A leucine on one of the target's helices, ringed by aromatic side chains of the starting nanobody, marked the binding site. The target was a phage tail assembly protein from Megamonas, or possibly one domain of it. Every structure and every effect on binding described here was computed, not measured.

Target sequence: MKVILNKGINVNDNIVTEIDLDFDKLTGKDLIAAEKETRHLGDQTPSVLLSMTYQASIVAKIVGVPVDDILALSATDFKKLIAPTASFLLG

Starting nanobody: QVQLVESGGGLVQAGGSLRLSCAASGFTSGLYVFHWYRQAPGKEREWVAAIVWRNGRTHYADSVKGRFTISRDNAKNTVYLQMNSLKPEDTAVYYCNVIIYDDSGDIDDYWGQGTQVTVSS

Computed backbone of the complex, before any changes:
Amino acid sequence: MKVILNKGINVNDNIVTEIDLDFDKLTGKDLIAAEKETRHLGDQTPSVLLSMTYQASIVAKIVGVPVDDILALSATDFKKLIAPTASFLLG
Amino acid sequence: QVQLVESGGGLVQAGGSLRLSCAASGFTSGLYVFHWYRQAPGKEREWVAAIVWRNGRTHYADSVKGRFTISRDNAKNTVYLQMNSLKPEDTAVYYCNVIIYDDSGDIDDYWGQGTQVTVSS
């Protein structure tokens, strides 16, 4: 799934505005790692699938950036990445 | 725009049951996740339960698991919270909330006004 960002995100010193959210790349290991990262960031949501921190951690793994880079996006760009990710995880 | 109206709160003795309702209107497209939150006086708002509207999948806080059941009625556009084995610590204003993840990449959320639940010893 392609997502077009307004301001974009820095990936390897390039500002990228077109993000391919390829959920088929994800493994069970990635999901478990995202949960551990979410807890490390202090998010204690009992069902992690409902946590935007977890959803951001998943996006970070697909894009190949630290989760802090996803959390630092503009609200508009953050929502553009989070909404389809939530739909994948919860749907 | 989505509107949420809670009902079903009241006074009940410990060990009793109540069923809360959250009637929703103004549905659009997207993934809808309904939540119940509660807030006791002087405490932070606490997440209680969630249901994914499309598939009925449910999630619960540990403090209510096994005692509370969240459910939906598609025909009435209503989400319920069945609260059994109520304890005085369940006393709070209960809020219905919906988060909408639409296909265009927007996230919206809406809140009801709340309904008071009081559990006496």

Numbering is sequential along each chain and follows no antibody scheme. Residues belong to the nanobody unless assigned to the target. Each mutant was compared with the parent sequence, the best design up to that point.

## Positions 35 and 57

Together, p.His35Tyr and p.Arg57Lys were predicted to diminish binding greatly and were discarded. His35 in CDR1 had rested against target Leu50, while Arg57 in CDR2 had no stable contact. The mutant could not be placed reliably. The larger tyrosine may have crowded the leucine, but neither mutation was tested alone.

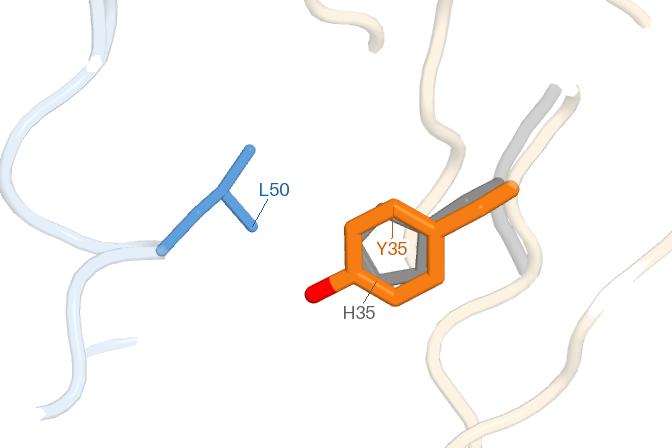
The p.His35Tyr mutation beside target Leu50, with the old side chain in gray, the new one in orange and the target in blue. These views use one predicted model apiece and draw its polar contacts as dashes; the text goes by what most predictions agree on, which may be fewer bonds.

## Position 55

With p.Asn55Asp, the modelled interaction became much weaker, so asparagine stayed. This CDR2 residue had hydrogen-bonded to the backbone of target Leu90 and Gly91, and the mutant had no dependable pose. Aspartate lacks the amide's hydrogen-bond donor, and its charge may also have been unwelcome near the target's C-terminus.

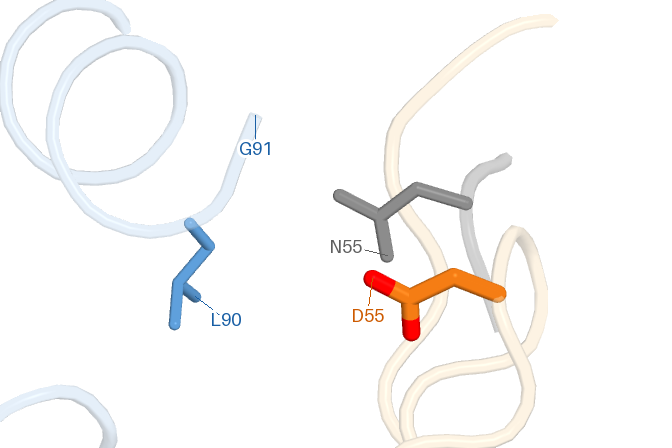
The p.Asn55Asp mutation with target Leu90 and Gly91.

## Arginine at position 105

Predicted binding was essentially unchanged by p.Gly105Arg, which was not adopted. Arginine kept the backbone-to-backbone hydrogen bond between this CDR3 position and target Lys80, leaned on target Met1 and Lys80, and bonded to the backbone of target Lys2. Contacts lost at Leu31, His35 and Val52 may have cancelled those gains.

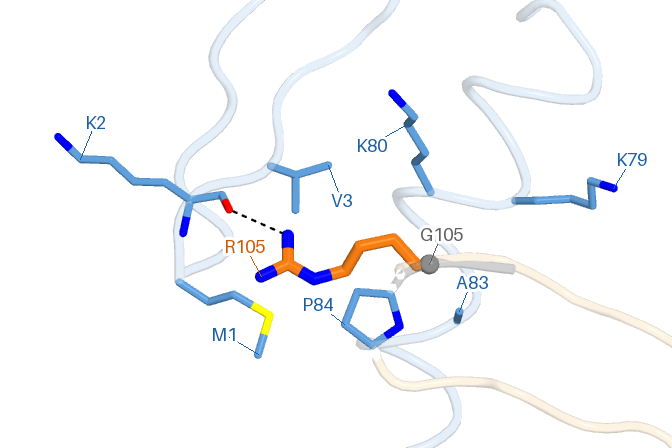
The p.Gly105Arg mutation near target Met1, Lys2 and Lys80.

## Leucine at position 105

The p.Gly105Leu mutation was predicted to boost binding and entered the parent sequence. The backbone hydrogen bond gave way to packing against target Met1, Val3, Lys80 and Pro84. These residues, including the lysine's hydrocarbon stem, offered a nonpolar patch that leucine probably covered well.

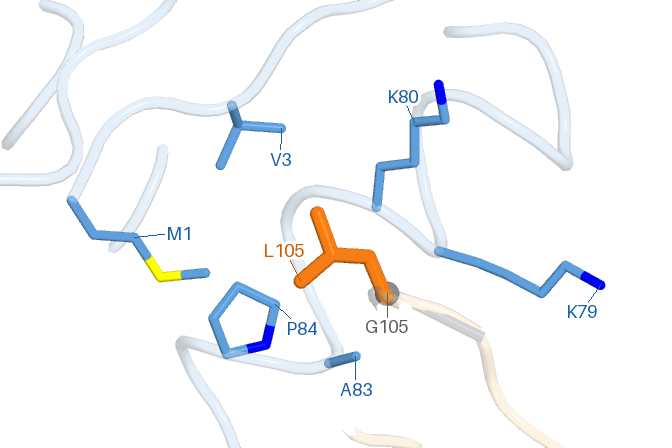
The p.Gly105Leu mutation among target Met1, Val3, Lys80 and Pro84.

## Positions 57 and 102

Combining p.Arg57His with p.Asp102Glu strengthened the modelled interaction, and both were kept. Arg57 had grazed target Leu90 in this parent sequence, whereas histidine had no lasting contact. In CDR3, residue 102 only brushed target Ala83 before and after. These contacts did not explain the gain.

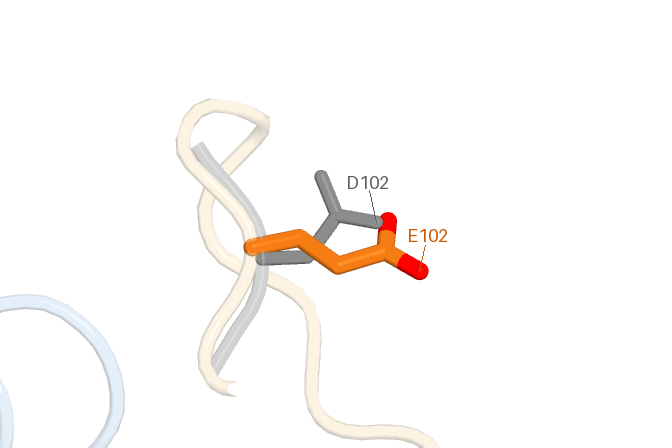
The p.Asp102Glu mutation, with no target residue close enough to draw.

## Position 53

The modelled interaction got stronger with p.Trp53Leu, which was carried forward. Neither the bulky tryptophan nor the smaller leucine engaged the target consistently from this CDR2 position, leaving the improvement unexplained.

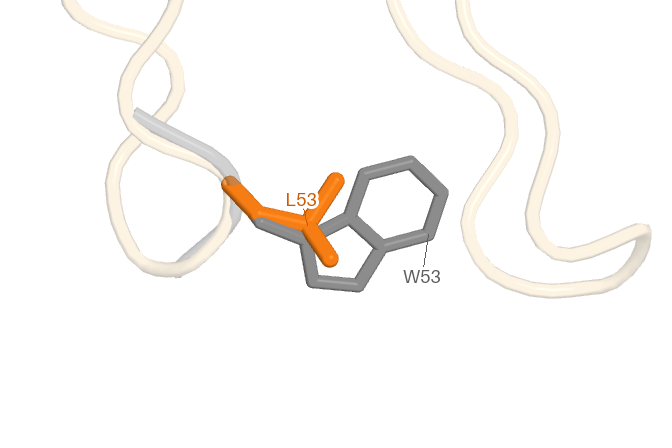
The p.Trp53Leu mutation, without any target residue in drawing range.

## Positions 59 and 102

The pair p.His59Tyr and p.Glu102Lys was predicted to boost binding and joined the parent sequence. In CDR2, Tyr59 lost histidine's hydrogen bond to target Ser47 but still lay against target Ser47 and Leu50. Residue 102 remained marginal to target Ala83 despite its reversed charge, and Leu31 newly reached target Gly91. Better packing was plausible, although neither mutation could be credited separately.

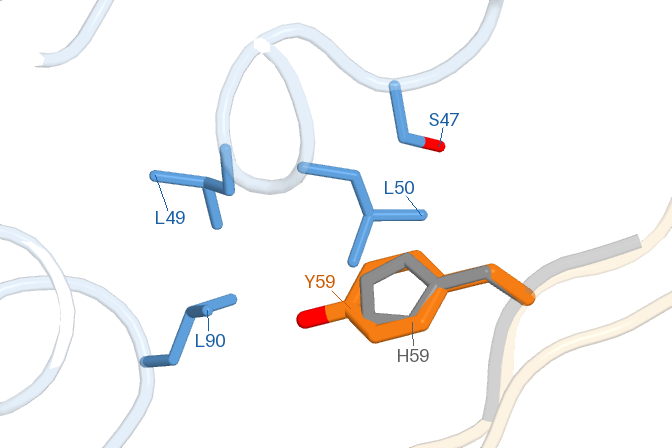
The p.His59Tyr mutation with target Ser47, Leu49, Leu50 and Leu90.

## Position 33

Predicted binding fell sharply with p.Val33Tyr, and valine was retained. This CDR1 residue had lightly touched target Leu50 and Leu90, and the mutant yielded no trustworthy complex. The space beside those leucines was probably too tight for an aromatic ring.

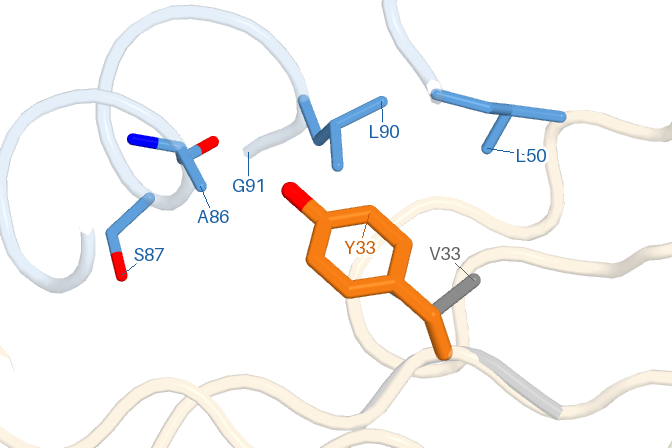
The p.Val33Tyr mutant laid onto the parent sequence's pose, near target Leu50 and Leu90.

## Position 107

The p.Ile107Tyr mutation weakened the modelled interaction and was dropped. Ile107 in CDR3 had nestled among target Met52, Lys79, Ile82 and Ala83. Tyrosine traded target Ala83 for Phe78 and added a backbone hydrogen bond to target Lys79. Elsewhere, Ala50 gained packing against target Leu50, while Leu105 lost target Met1. The ring may have shifted the loop out of a better fit.

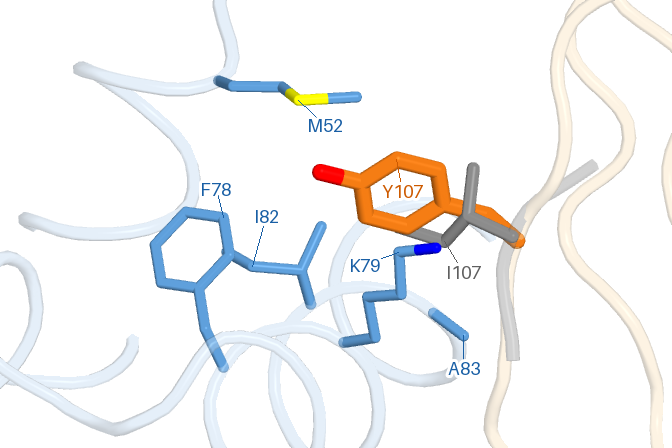
The p.Ile107Tyr mutation among target Met52, Phe78, Lys79, Ile82 and Ala83.

## Position 50

Introducing p.Ala50Trp was predicted to diminish binding markedly, so the parent sequence stood. Alanine in CDR2 had scarcely reached target Leu50, whereas tryptophan pressed on target Ser47 and Leu50. Tyr101 gained target Leu90, but framework Trp47 and CDR2 Tyr59 both lost target Leu50, and Leu31 lost target Gly91. The indole seemed to displace its neighbours from the leucine.

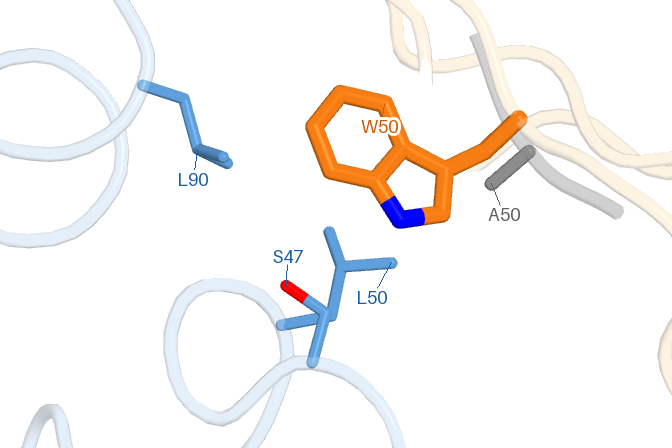
The p.Ala50Trp mutation facing target Ser47, Leu50 and Leu90.

## Leucine at 101 and methionine at 107

The modelled interaction became far weaker with p.Tyr101Leu and p.Ile107Met, and neither was kept. Tyr101 in CDR3 had covered target Ala83 and Ala86, next to the hydrophobic contacts of Ile107. No reliable binding arrangement emerged. Losing a flat ring over the small alanines, or exchanging branched isoleucine for flexible methionine, could have been responsible.

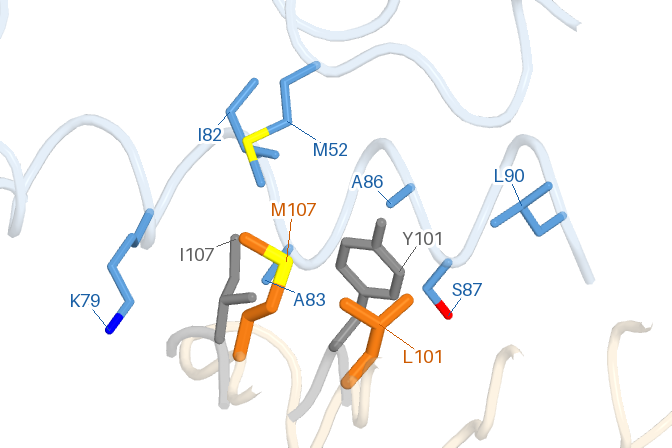
The p.Tyr101Leu and p.Ile107Met mutations near target Met52, Ile82, Ala83 and Ala86.

## Positions 59 and 105

The mutant carrying p.Tyr59Trp and p.Leu105Trp had a weaker modelled interaction and was set aside. Both positions kept their partners, with Trp59 adding target Leu90 and a hydrogen bond to target Ser47, and Trp105 adding target Lys2. However, Leu31 lost target Ser87 and Gly91, and Trp47 lost target Leu50. The added bulk may have bought local contact at the expense of overall fit.

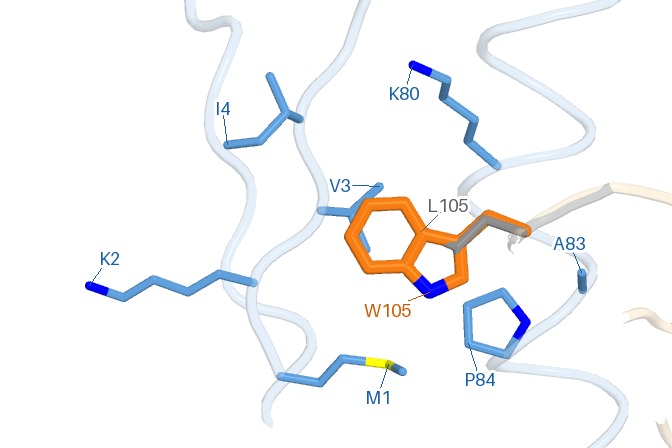
The p.Leu105Trp mutation beside target Met1, Lys2, Val3, Lys80 and Pro84.

## Position 106

A large loss of predicted binding followed p.Asp106Arg, so aspartate remained. Its salt bridge from CDR3 to target Lys79 disappeared, arginine merely skimmed target Ala83, and Leu105 lost target Met1. Replacing an attractive charge pair with like charges was the likely cause.

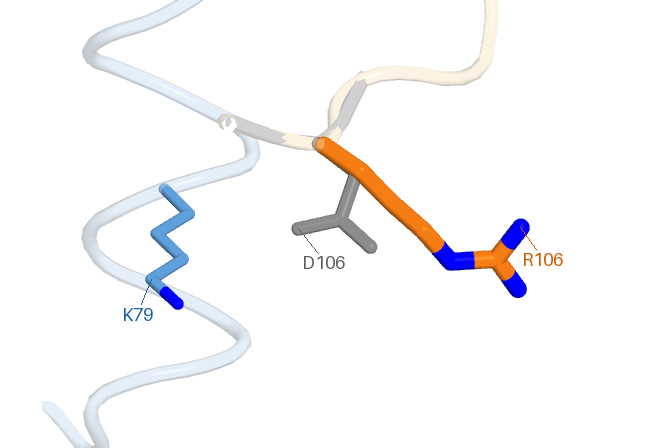
The p.Asp106Arg mutation with target Lys79.

## Arginine at 101 and tyrosine at 107

Pairing p.Tyr101Arg with p.Ile107Tyr was predicted to diminish binding severely, and both were rejected. The original residues had covered target Met52 and the helix face from target Lys79 to Ala86, whereas the mutant's placement was uncertain. Tyr107 had been unfavourable alone, and a charge over the target's alanines may have compounded the loss.

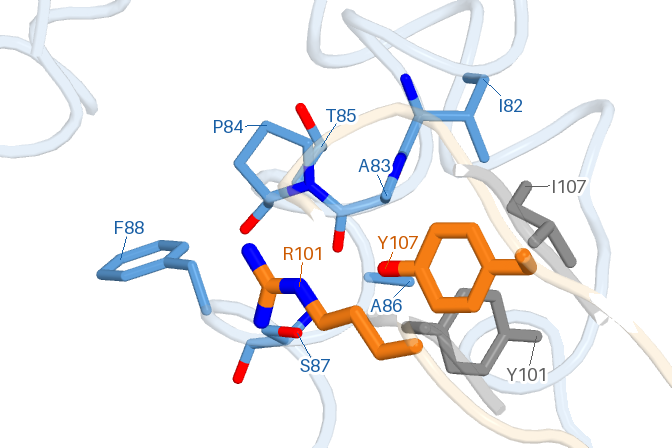
The p.Tyr101Arg and p.Ile107Tyr mutant laid onto the parent sequence's pose, near target Ile82, Ala83 and Ala86.

## Positions 31 and 59

With p.Leu31Ile and p.Tyr59Leu, the modelled interaction weakened greatly, leaving the parent sequence unchanged. Leu31 in CDR1 had contacted target Ser87, Leu90 and Gly91, and Tyr59 had covered target Ser47 and Leu50. The mutant lacked a well-defined pose. Altered branching at 31, loss of the ring at 59, or both may have spoiled the fit.

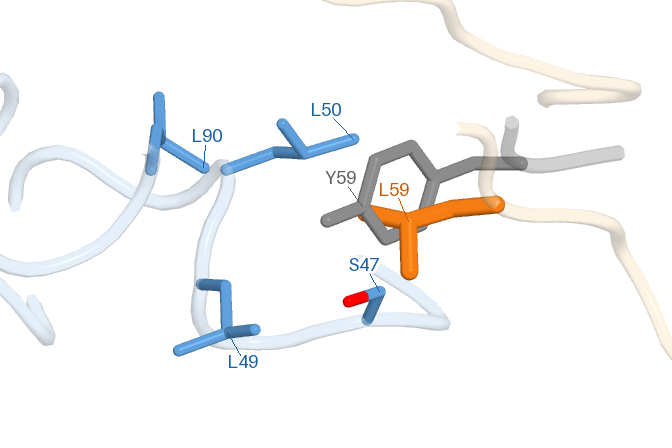
The p.Tyr59Leu mutation with target Ser47, Leu49, Leu50 and Leu90.

## Positions 101 and 106

Predicted binding diminished steeply with p.Tyr101Arg and p.Asp106Thr, which were not retained. They removed the ring over target Ala83 and Ala86 and the charge paired with target Lys79, and no convincing complex resulted. Either loss could have mattered.

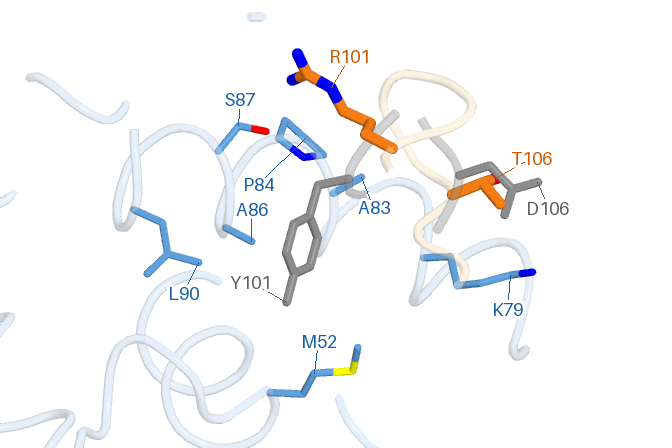
The p.Tyr101Arg and p.Asp106Thr mutant laid onto the parent sequence's pose, near target Lys79, Ala83 and Ala86.

## Final design and target preferences

The best design carried p.Trp53Leu, p.Arg57His, p.His59Tyr, p.Asp102Lys and p.Gly105Leu, and its modelled interaction was far stronger than that of the starting nanobody.

Final nanobody: QVQLVESGGGLVQAGGSLRLSCAASGFTSGLYVFHWYRQAPGKEREWVAAIVLRNGHTYYADSVKGRFTISRDNAKNTVYLQMNSLKPEDTAVYYCNVIIYKDSLDIDDYWGQGTQVTVSS

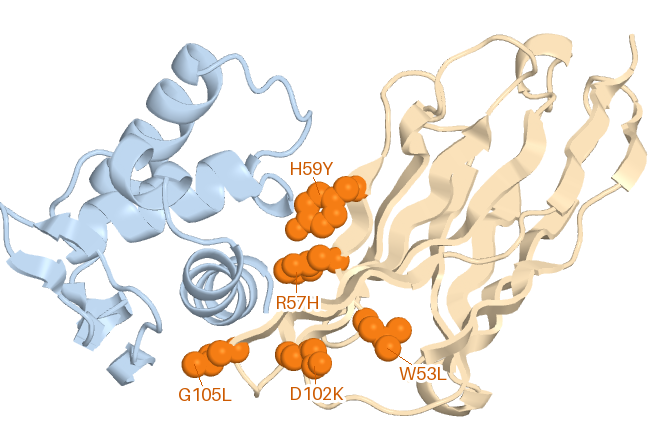
The final complex, with the target in pale blue, the nanobody in pale orange and side chains that differ from the start as orange spheres.

The predictions favoured a largely nonpolar interface with specific polar anchors. In CDR3, this meant aliphatic Leu105 on the patch around target Val3 and Pro84, branched Ile107 against target Met52 and Ile82, and acidic Asp106 opposite target Lys79. Aromatic Tyr101 probably suited target Ala83 and Ala86, although it was never changed alone. Elsewhere, the rings of Trp47 and Tyr59 covered target Leu50, aliphatic Leu31 and Val52 met target Leu90, and the neutral amide of Asn55 bonded to that residue's backbone.

The predictions argued against large aromatic residues at 33, 50 and 107, a negative charge at 55 and a positive charge at 106. They favoured side chains that filled the available space while leaving their neighbours' contacts intact.